# Stepwise mutation of a nanobody directed at YafY

## Sequences and binding site

The target was YafY, a putative DNA-binding transcriptional regulator from Acetobacteraceae, or possibly one domain of it: MKIEIGKPSLPPVSITEIKQDFLMRYAGTKGESERRITVNGLNGEQLPNGEIRILTIKAFCHERNSPRSFKASSVKELIVPETGEVVTDILKWFREQEQ

The starting binder was a 126-residue nanobody: QVQLVETGGGLVQPGGSLRLSCTASGFTLSDYYARWVRQAPGKGLEWLSGIFRSGTTTTYADSVKGRFTISRDNAKNTLYLQMNSLQPDDTAVYFCAALDFSSGRSPGGRRAKDYWGQGTQVTVSS

Modelled complex:
Amino acid sequence: MKIEIGKPSLPPVSITEIKQDFLMRYAGTKGESERRITVNGLNGEQLPNGEIRILTIKAFCHERNSPRSFKASSVKELIVPETGEVVTDILKWFREQEQ
Amino acid sequence: QVQLVETGGGLVQPGGSLRLSCTASGFTLSDYYARWVRQAPGKGLEWLSGIFRSGTTTTYADSVKGRFTISRDNAKNTLYLQMNSLQPDDTAVYFCAALDFSSGRSPGGRRAKDYWGQGTQVTVSS
Repeated sequence: MKIEIGKPSLPPVSITEIKQDFLMRYAGTKGESERRITVNGLNGEQLPNGEIRILTIKAFCHERNSPRSFKASSVKELIVPETGEVVTDILKWFREQEQ
Repeated sequence: QVQLVETGGGLVQPGGSLRLSCTASGFTLSDYYARWVRQAPGKGLEWLSGIFRSGTTTTYADSVKGRFTISRDNAKNTLYLQMNSLQPDDTAVYFCAALDFSSGRSPGGRRAKDYWGQGTQVTVSS
């Protein structure tokens, strides 16, 4: 008989009512690809120090012509087409746009 | 030395077409995110179109979608903008720009510098 006590899960975070096009280089299971995506949501979790870690980017993928969920850890490049800005912290970037 | 040079501007009547060229020297254009931007008299910069590293992913501002086409000839190290159905409000100086990824924004770093051409004037008038 084996008894395992798991760790408590972290509080989930969902960010909605956002919209932005990005050019993305993404390392999927079939290799790297370039995508144009329209991001409309982020999912993540709140860390014990209060910071939010984004785990999933929800977006419309124009190459696939469909909604997709992308693993944030698999994003290699994320570029704002209009400005050429390279985005390394997508939540912080969205927060800066509201100011 | 690193340089981008735009050519192909000029005077054209409404409904006309022009093709702009942007030739890069001192670096390989296909290693960069390349884009076209314009500035109309008395206005700020307006992004028009971009082409991602592989050349298969392109994007357009709504204001030019369907009328303008971005392309790139890697053998000539040259970016193009084909402009059709031109209207007077397309009158502007047109610039090409290329993003240097080697200096991208990250913790402890900053995006270095876009490379910009000097621009080419496009005037749409009857």

Residues are numbered sequentially along each chain, not by an antibody scheme. All structures and binding effects described here were predicted by computation, and none was measured.

The site centred on target strands that presented the hydrophobic L23, M24 and I79 among the charged R25, E34, R35, R36, K76 and E77. Loops added E63 and the stretch around P81 and G84.

In the starting binder, Y33 of CDR1 lay against target L23, I79, P81 and G84, and both it and framework W47 hydrogen-bonded to the P81 backbone. Binder R35 bonded to the backbone of target T83. CDR2 contributed F52, R53, S54 and T59, and CDR3 contributed L99 and F101. Each step mutated the best design so far, called the current lead, and was judged against it.

## Step 1: R53G+T57E+R105M+R111K

R53G+T57E+R105M+R111K in the binder was expected to lower affinity sharply and was discarded. No reliable pose emerged. In CDR2, glycine removed the side chain that had formed a salt bridge with target E77, while glutamate added negative charge near target E34 and E63. Either could have contributed, as could the changes at the two peripheral CDR3 arginines.

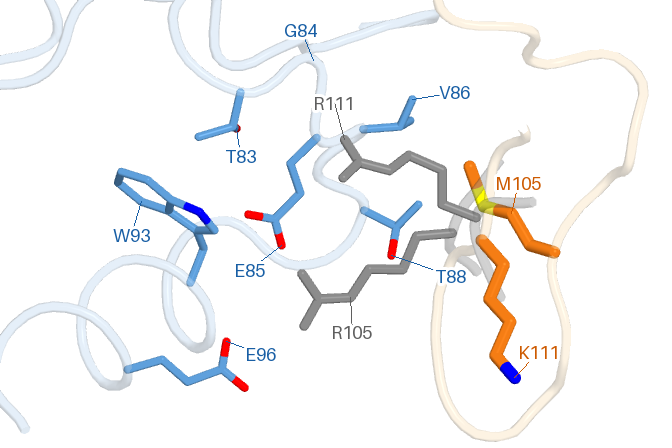
R105M and R111K laid onto the earlier pose near target T83, G84, E85, V86 and E96, with old side chains gray, new ones orange and target residues blue. Dashes in these pictures mark polar contacts in a single prediction; a bond that most other predictions lack is treated as absent in the text.

## Step 2: F101L

F101L was evaluated for its effect on binding, and the prediction was neutral. Leucine in CDR3 rested on target E77 and I79 as phenylalanine had, suggesting that the ring was dispensable. Binder T57 gained a hydrogen bond to target E63, while binder R35 lost its bond to target T83. The starting design remained the current lead.

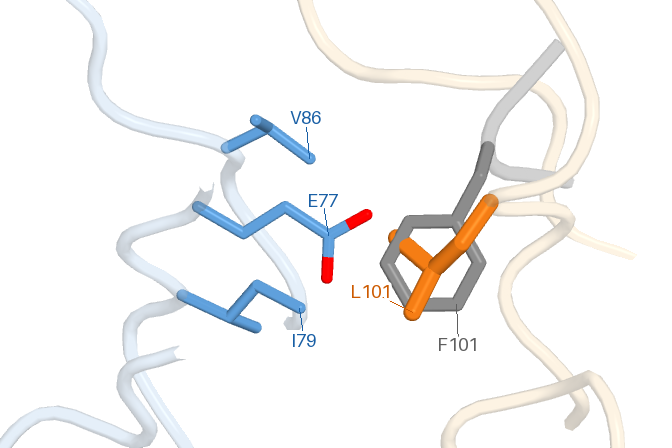
F101L beside target E77, I79 and V86.

## Step 3: T57Y

After T57Y, the binder was predicted to hold the target more loosely than the current lead did. This CDR2 threonine had only grazed target L23, E34, R35, R36 and E63. A tyrosine ring may have been too bulky for that space, although the variant could not be placed well enough to tell. The mutation was dropped.

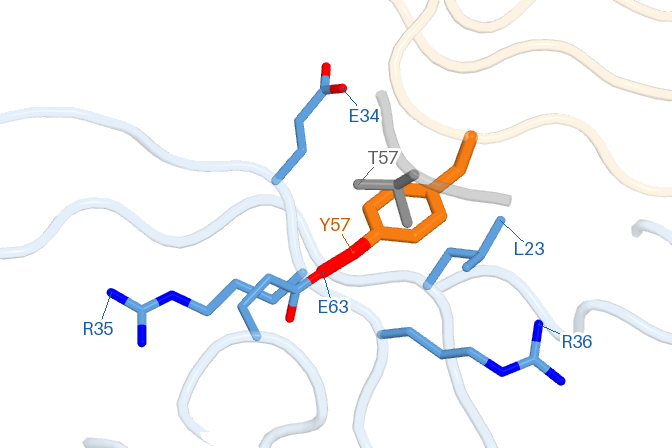
T57Y with target L23, E34, R35, R36 and E63.

## Step 4: Y33L+R35N+F52L+R111K

The Y33L+R35N+F52L+R111K variant performed far worse than the current lead in the modelling and was set aside. Its binding geometry was uncertain. It lacked two aromatic rings that had covered target L23 and I79, along with the arginine that had bonded to target T83. Thinner central packing was a plausible cause, but no single mutation could be blamed.

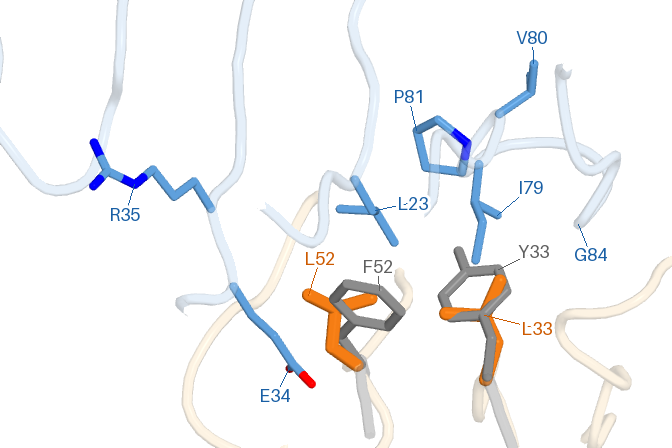
F52L and Y33L near target L23, E34, I79, P81 and G84.

## Step 5: G104A+R111P

Within CDR3, the G104A+R111P change decreased predicted affinity and was not kept. Binder G104 had made no lasting contact, and R111 had only brushed target E85. The variant gave no dependable pose, and these sparse contacts did not explain the loss. Both substitutions restrict backbone motion, so an altered loop shape was one possibility.

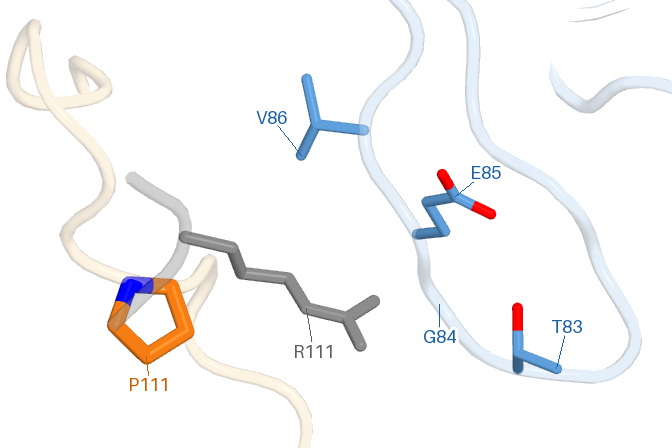
R111P near target T83, G84, E85 and V86.

## Step 6: R53L+F101L

R53L+F101L was expected to raise affinity, and the variant became the current lead. Binder R53 had paired with target E77 but also sat close to the positive target R25. Leucine gave up both interactions, and its backbone hydrogen-bonded to target E34. Binder L101 retained contact with target I79 but not E77, and binder R35 lost its bond to target T83. Since F101L alone had been neutral, R53L probably drove the gain, perhaps by relieving charge repulsion.

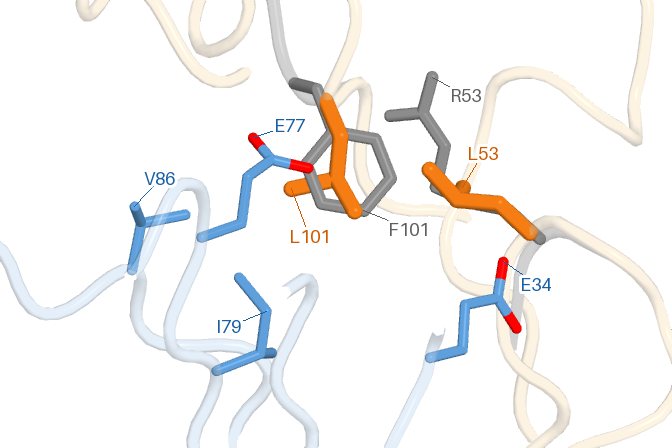
F101L and R53L with target E34, E77, I79 and V86.

## Step 7: T57V+S103G

The computed effect of T57V+S103G on binding was favorable, and both mutations were carried forward. Binder T57 had by now settled against target R36, whereas valine engaged target E34, R35, R36 and E63. Valine resembles threonine in shape but has a methyl in place of the hydroxyl, which may have suited the aliphatic portions of these charged residues. CDR3 position 103 had no stable contact before or after, though an indirect contribution remained possible.

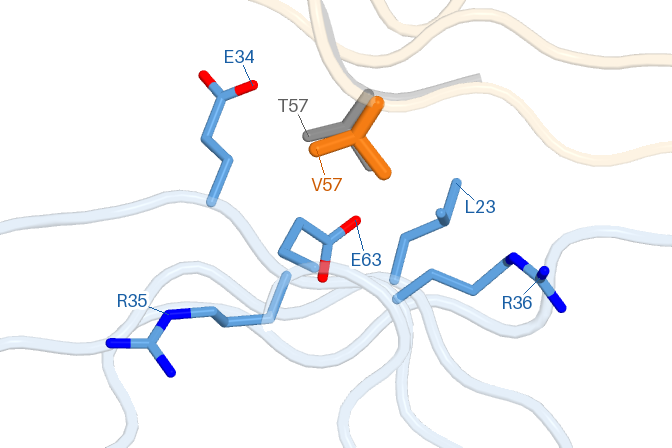
T57V among target L23, E34, R35, R36 and E63.

## Step 8: T56H+T59Y

After T56H+T59Y, the modelled binder held the target far more loosely than the current lead did, and the pair was rejected. In CDR2, position 56 stayed clear of the target. Binder T59 had touched target P81, and tyrosine additionally reached target D21 and R36 and hydrogen-bonded to E82. The contacts thus left the loss unexplained, showing that a broader footprint need not improve a design.

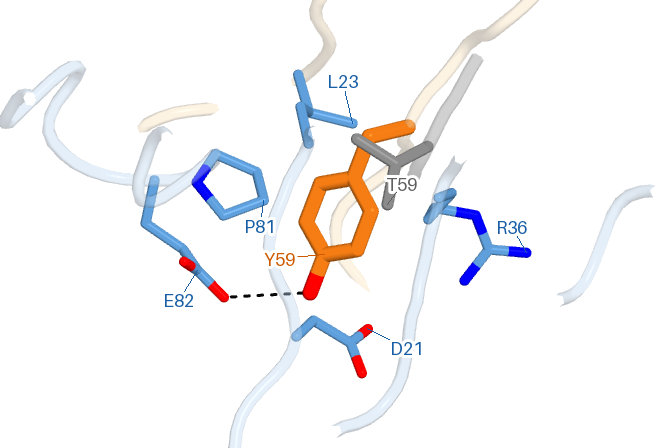
T59Y with target D21, L23, R36, P81 and E82.

## Step 9: S54M+R111W

The S54M+R111W variant was predicted to perform worse than the current lead and was not retained. Methionine kept the backbone hydrogen bond to target E34 but exchanged serine's side-chain bond for packing, probably a poorer match for a carboxylate. Tryptophan lost the faint contact of binder R111 with target E85, and binder K65 came near the like-charged target R36. These effects could not be separated.

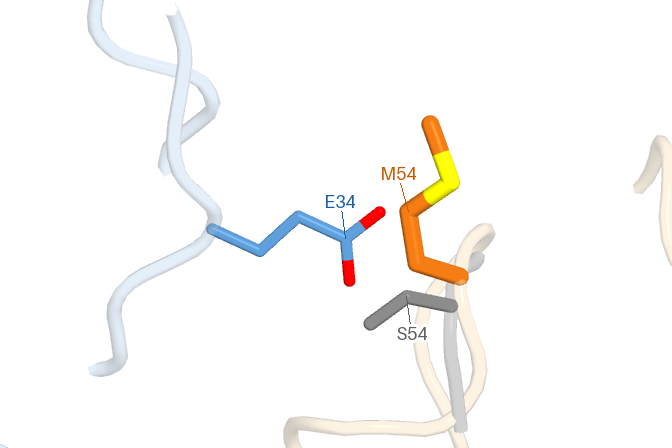
S54M beside target E34.

## Step 10: F52L+R110Y+R111P+A112P

The F52L+R110Y+R111P+A112P change increased computed affinity, and this variant became the current lead. Leucine at CDR2 position 52 kept target L23 and E34 but released M24 and I79. Nearby, binder L53 gained packing against target R25 and a backbone bond to E34, while binder T59 reached target L23. The smaller residue may therefore have let its neighbours settle closer.

In CDR3, P112 rested on target V86, which alanine had only skimmed, whereas Y110 and P111 made no persistent contact. Either loop could have supplied the gain.

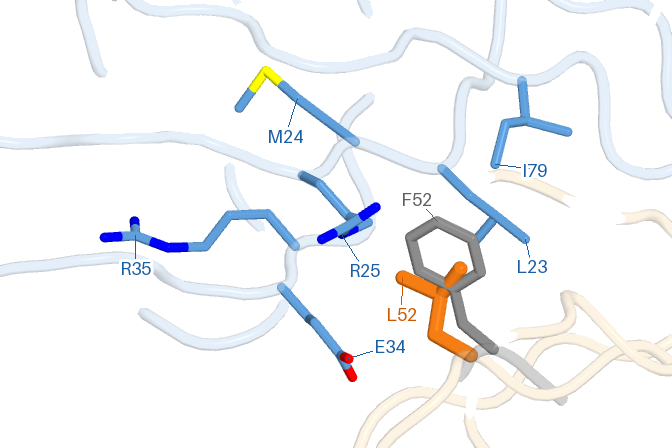
F52L with target L23, M24, R25, E34, R35 and I79.

## Step 11: G109S

G109S was expected to raise affinity for the target and was adopted. Neither glycine nor serine at this CDR3 position engaged the target consistently, and binder L101 lost its packing against target I79. The contacts did not account for the improvement, although serine may have reduced the loop's flexibility.

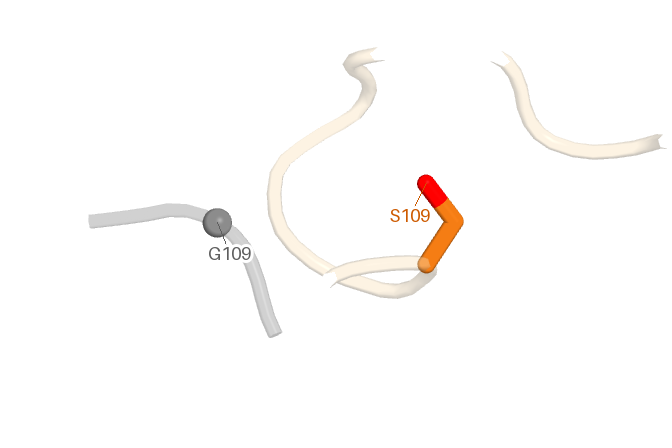
G109S, with the previous binder laid onto the new pose and no target residue near enough to draw.

## Step 12: Y33N+P112Y

When Y33N+P112Y was evaluated for binding, the prediction was strongly unfavorable, and the current lead stood. No trustworthy complex was obtained. A small, polar asparagine was unlikely to replace tyrosine's coverage of target L23, I79, P81 and G84. Exchanging the compact proline on target V86 for a large ring could also have contributed.

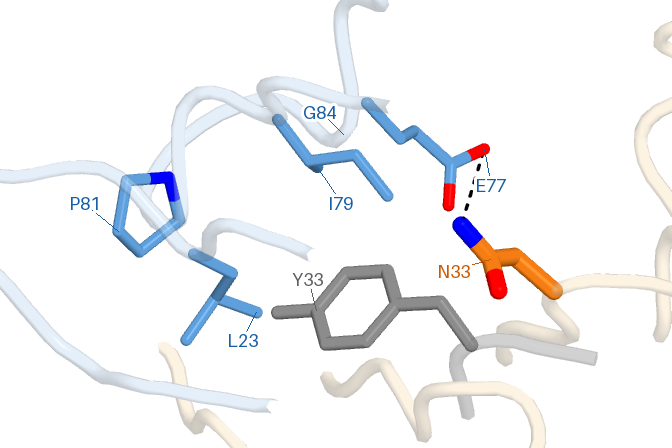
Y33N near target L23, E77, I79, P81 and G84.

## Step 13: V57L+L101I

With V57L+L101I, the binder was predicted to grip the target much less tightly than the current lead did, and neither mutation was kept. Binder L57 lost valine's contact with target E63, while I101 pressed against target E77, which leucine had scarcely reached. The pose shifted: binder W47 gained target T83 and G84, and binder Y33 left target L23 and P81 for V86, losing its hydrogen bond. Two conservative substitutions thus seemed enough to dislodge a central contact.

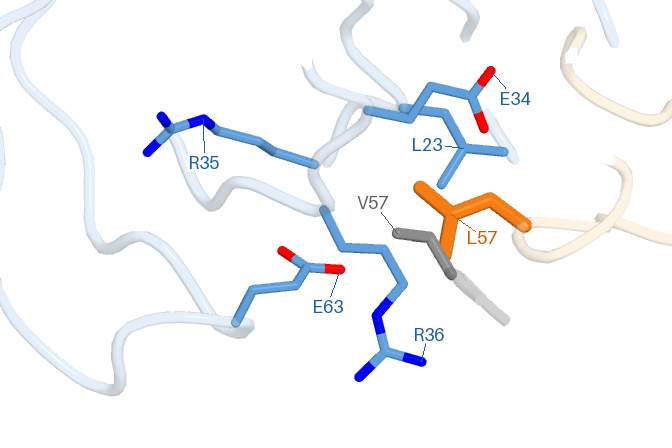
V57L among target L23, E34, R35, R36 and E63.

## Step 14: L52F

The L52F variant performed worse than the current lead in the prediction, so leucine stayed. The restored ring added target M24, R25 and I79 to its contacts, and binder L99 and L101 also met I79. However, binder L53 lost target R25, and binder T59 lost target L23. This isolated reversion supported a benefit from leucine, possibly because it left room for those neighbouring contacts.

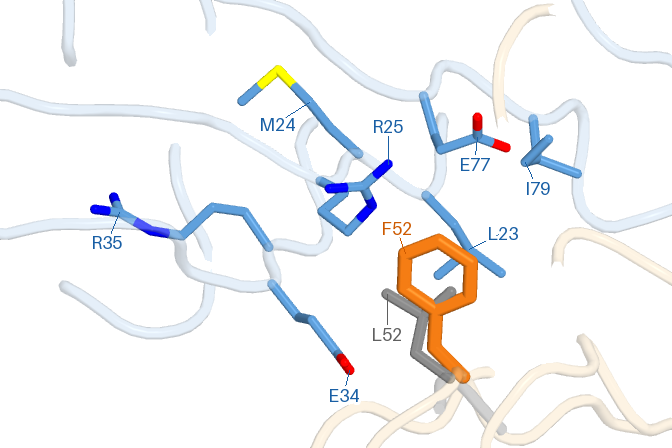
L52F with target L23, M24, R25, E34 and I79.

## Step 15: Y33V+L53M

The Y33V+L53M change greatly decreased predicted affinity and was discarded. The variant could not be positioned with confidence. Valine lacked both the reach of tyrosine and a hydroxyl to offer the target P81 backbone, while methionine replaced the leucine lying on target R25. Earlier losses involving binder Y33 pointed toward that position, without clearing L53M.

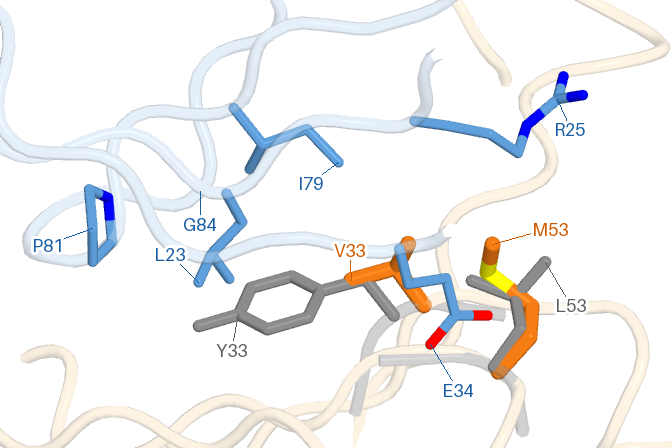
Y33V and L53M near target L23, R25, E34, I79, P81 and G84.

## Step 16: G104A

G104A was expected to leave affinity intact, and the current lead was unchanged. Alanine lost glycine's marginal contact with target E77, while binder L101 regained packing on target I79. Because binder P111 was already present, the pair disfavored in step 5 appeared tolerable in this different sequence context.

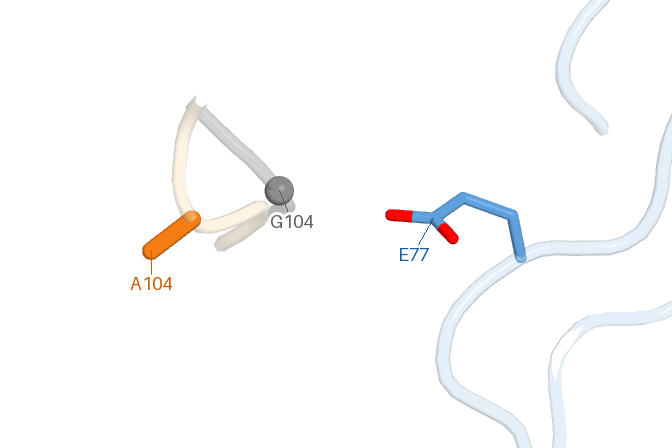
G104A near target E77.

## The resulting design

The best design overall arose in step 11 and carried F52L+R53L+T57V+F101L+S103G+G109S+R110Y+R111P+A112P. It was predicted to bind far better than the starting nanobody, with a confidently modelled interface.

Its sequence was: QVQLVETGGGLVQPGGSLRLSCTASGFTLSDYYARWVRQAPGKGLEWLSGILLSGTVTTYADSVKGRFTISRDNAKNTLYLQMNSLQPDDTAVYFCAALDLSGGRSPGSYPPKDYWGQGTQVTVSS

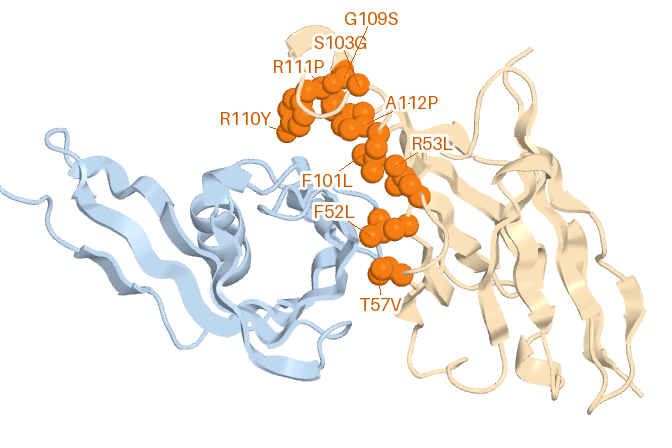
The whole final complex, with the target pale blue, the binder pale orange and side chains that differ from the start as orange spheres.

## What the predictions favored

The predictions favored an aromatic anchor around target P81, with binder Y33 and W47 both packing there and bonding to its backbone. Every variant lacking Y33 fared far worse, although each carried other mutations, and W47 was never varied.

In CDR2, the preferred side chains were aliphatic or small: L52 on target L23 and E34, an uncharged L53 beside target R25, S54 hydrogen-bonding to target E34, V57 against target E34 to R36 and E63, and T59 on target L23 and P81. CDR3 completed the interface with L99 on target G84, P112 on target V86, and R105 against target K76 and bonded to the V75 backbone. Serine was favored at binder position 109 despite making no stable contact.

The predictions argued against replacing binder Y33, restoring phenylalanine at 52 or enlarging residue 57. With less certainty, because the mutations came in pairs, they also disfavored positive charge at 53, loss of the hydroxyl at 54, and bulky rings at 56 and 59. Overall, this site appeared to reward side chains that fitted without displacing their neighbours more than those that merely touched more of the target.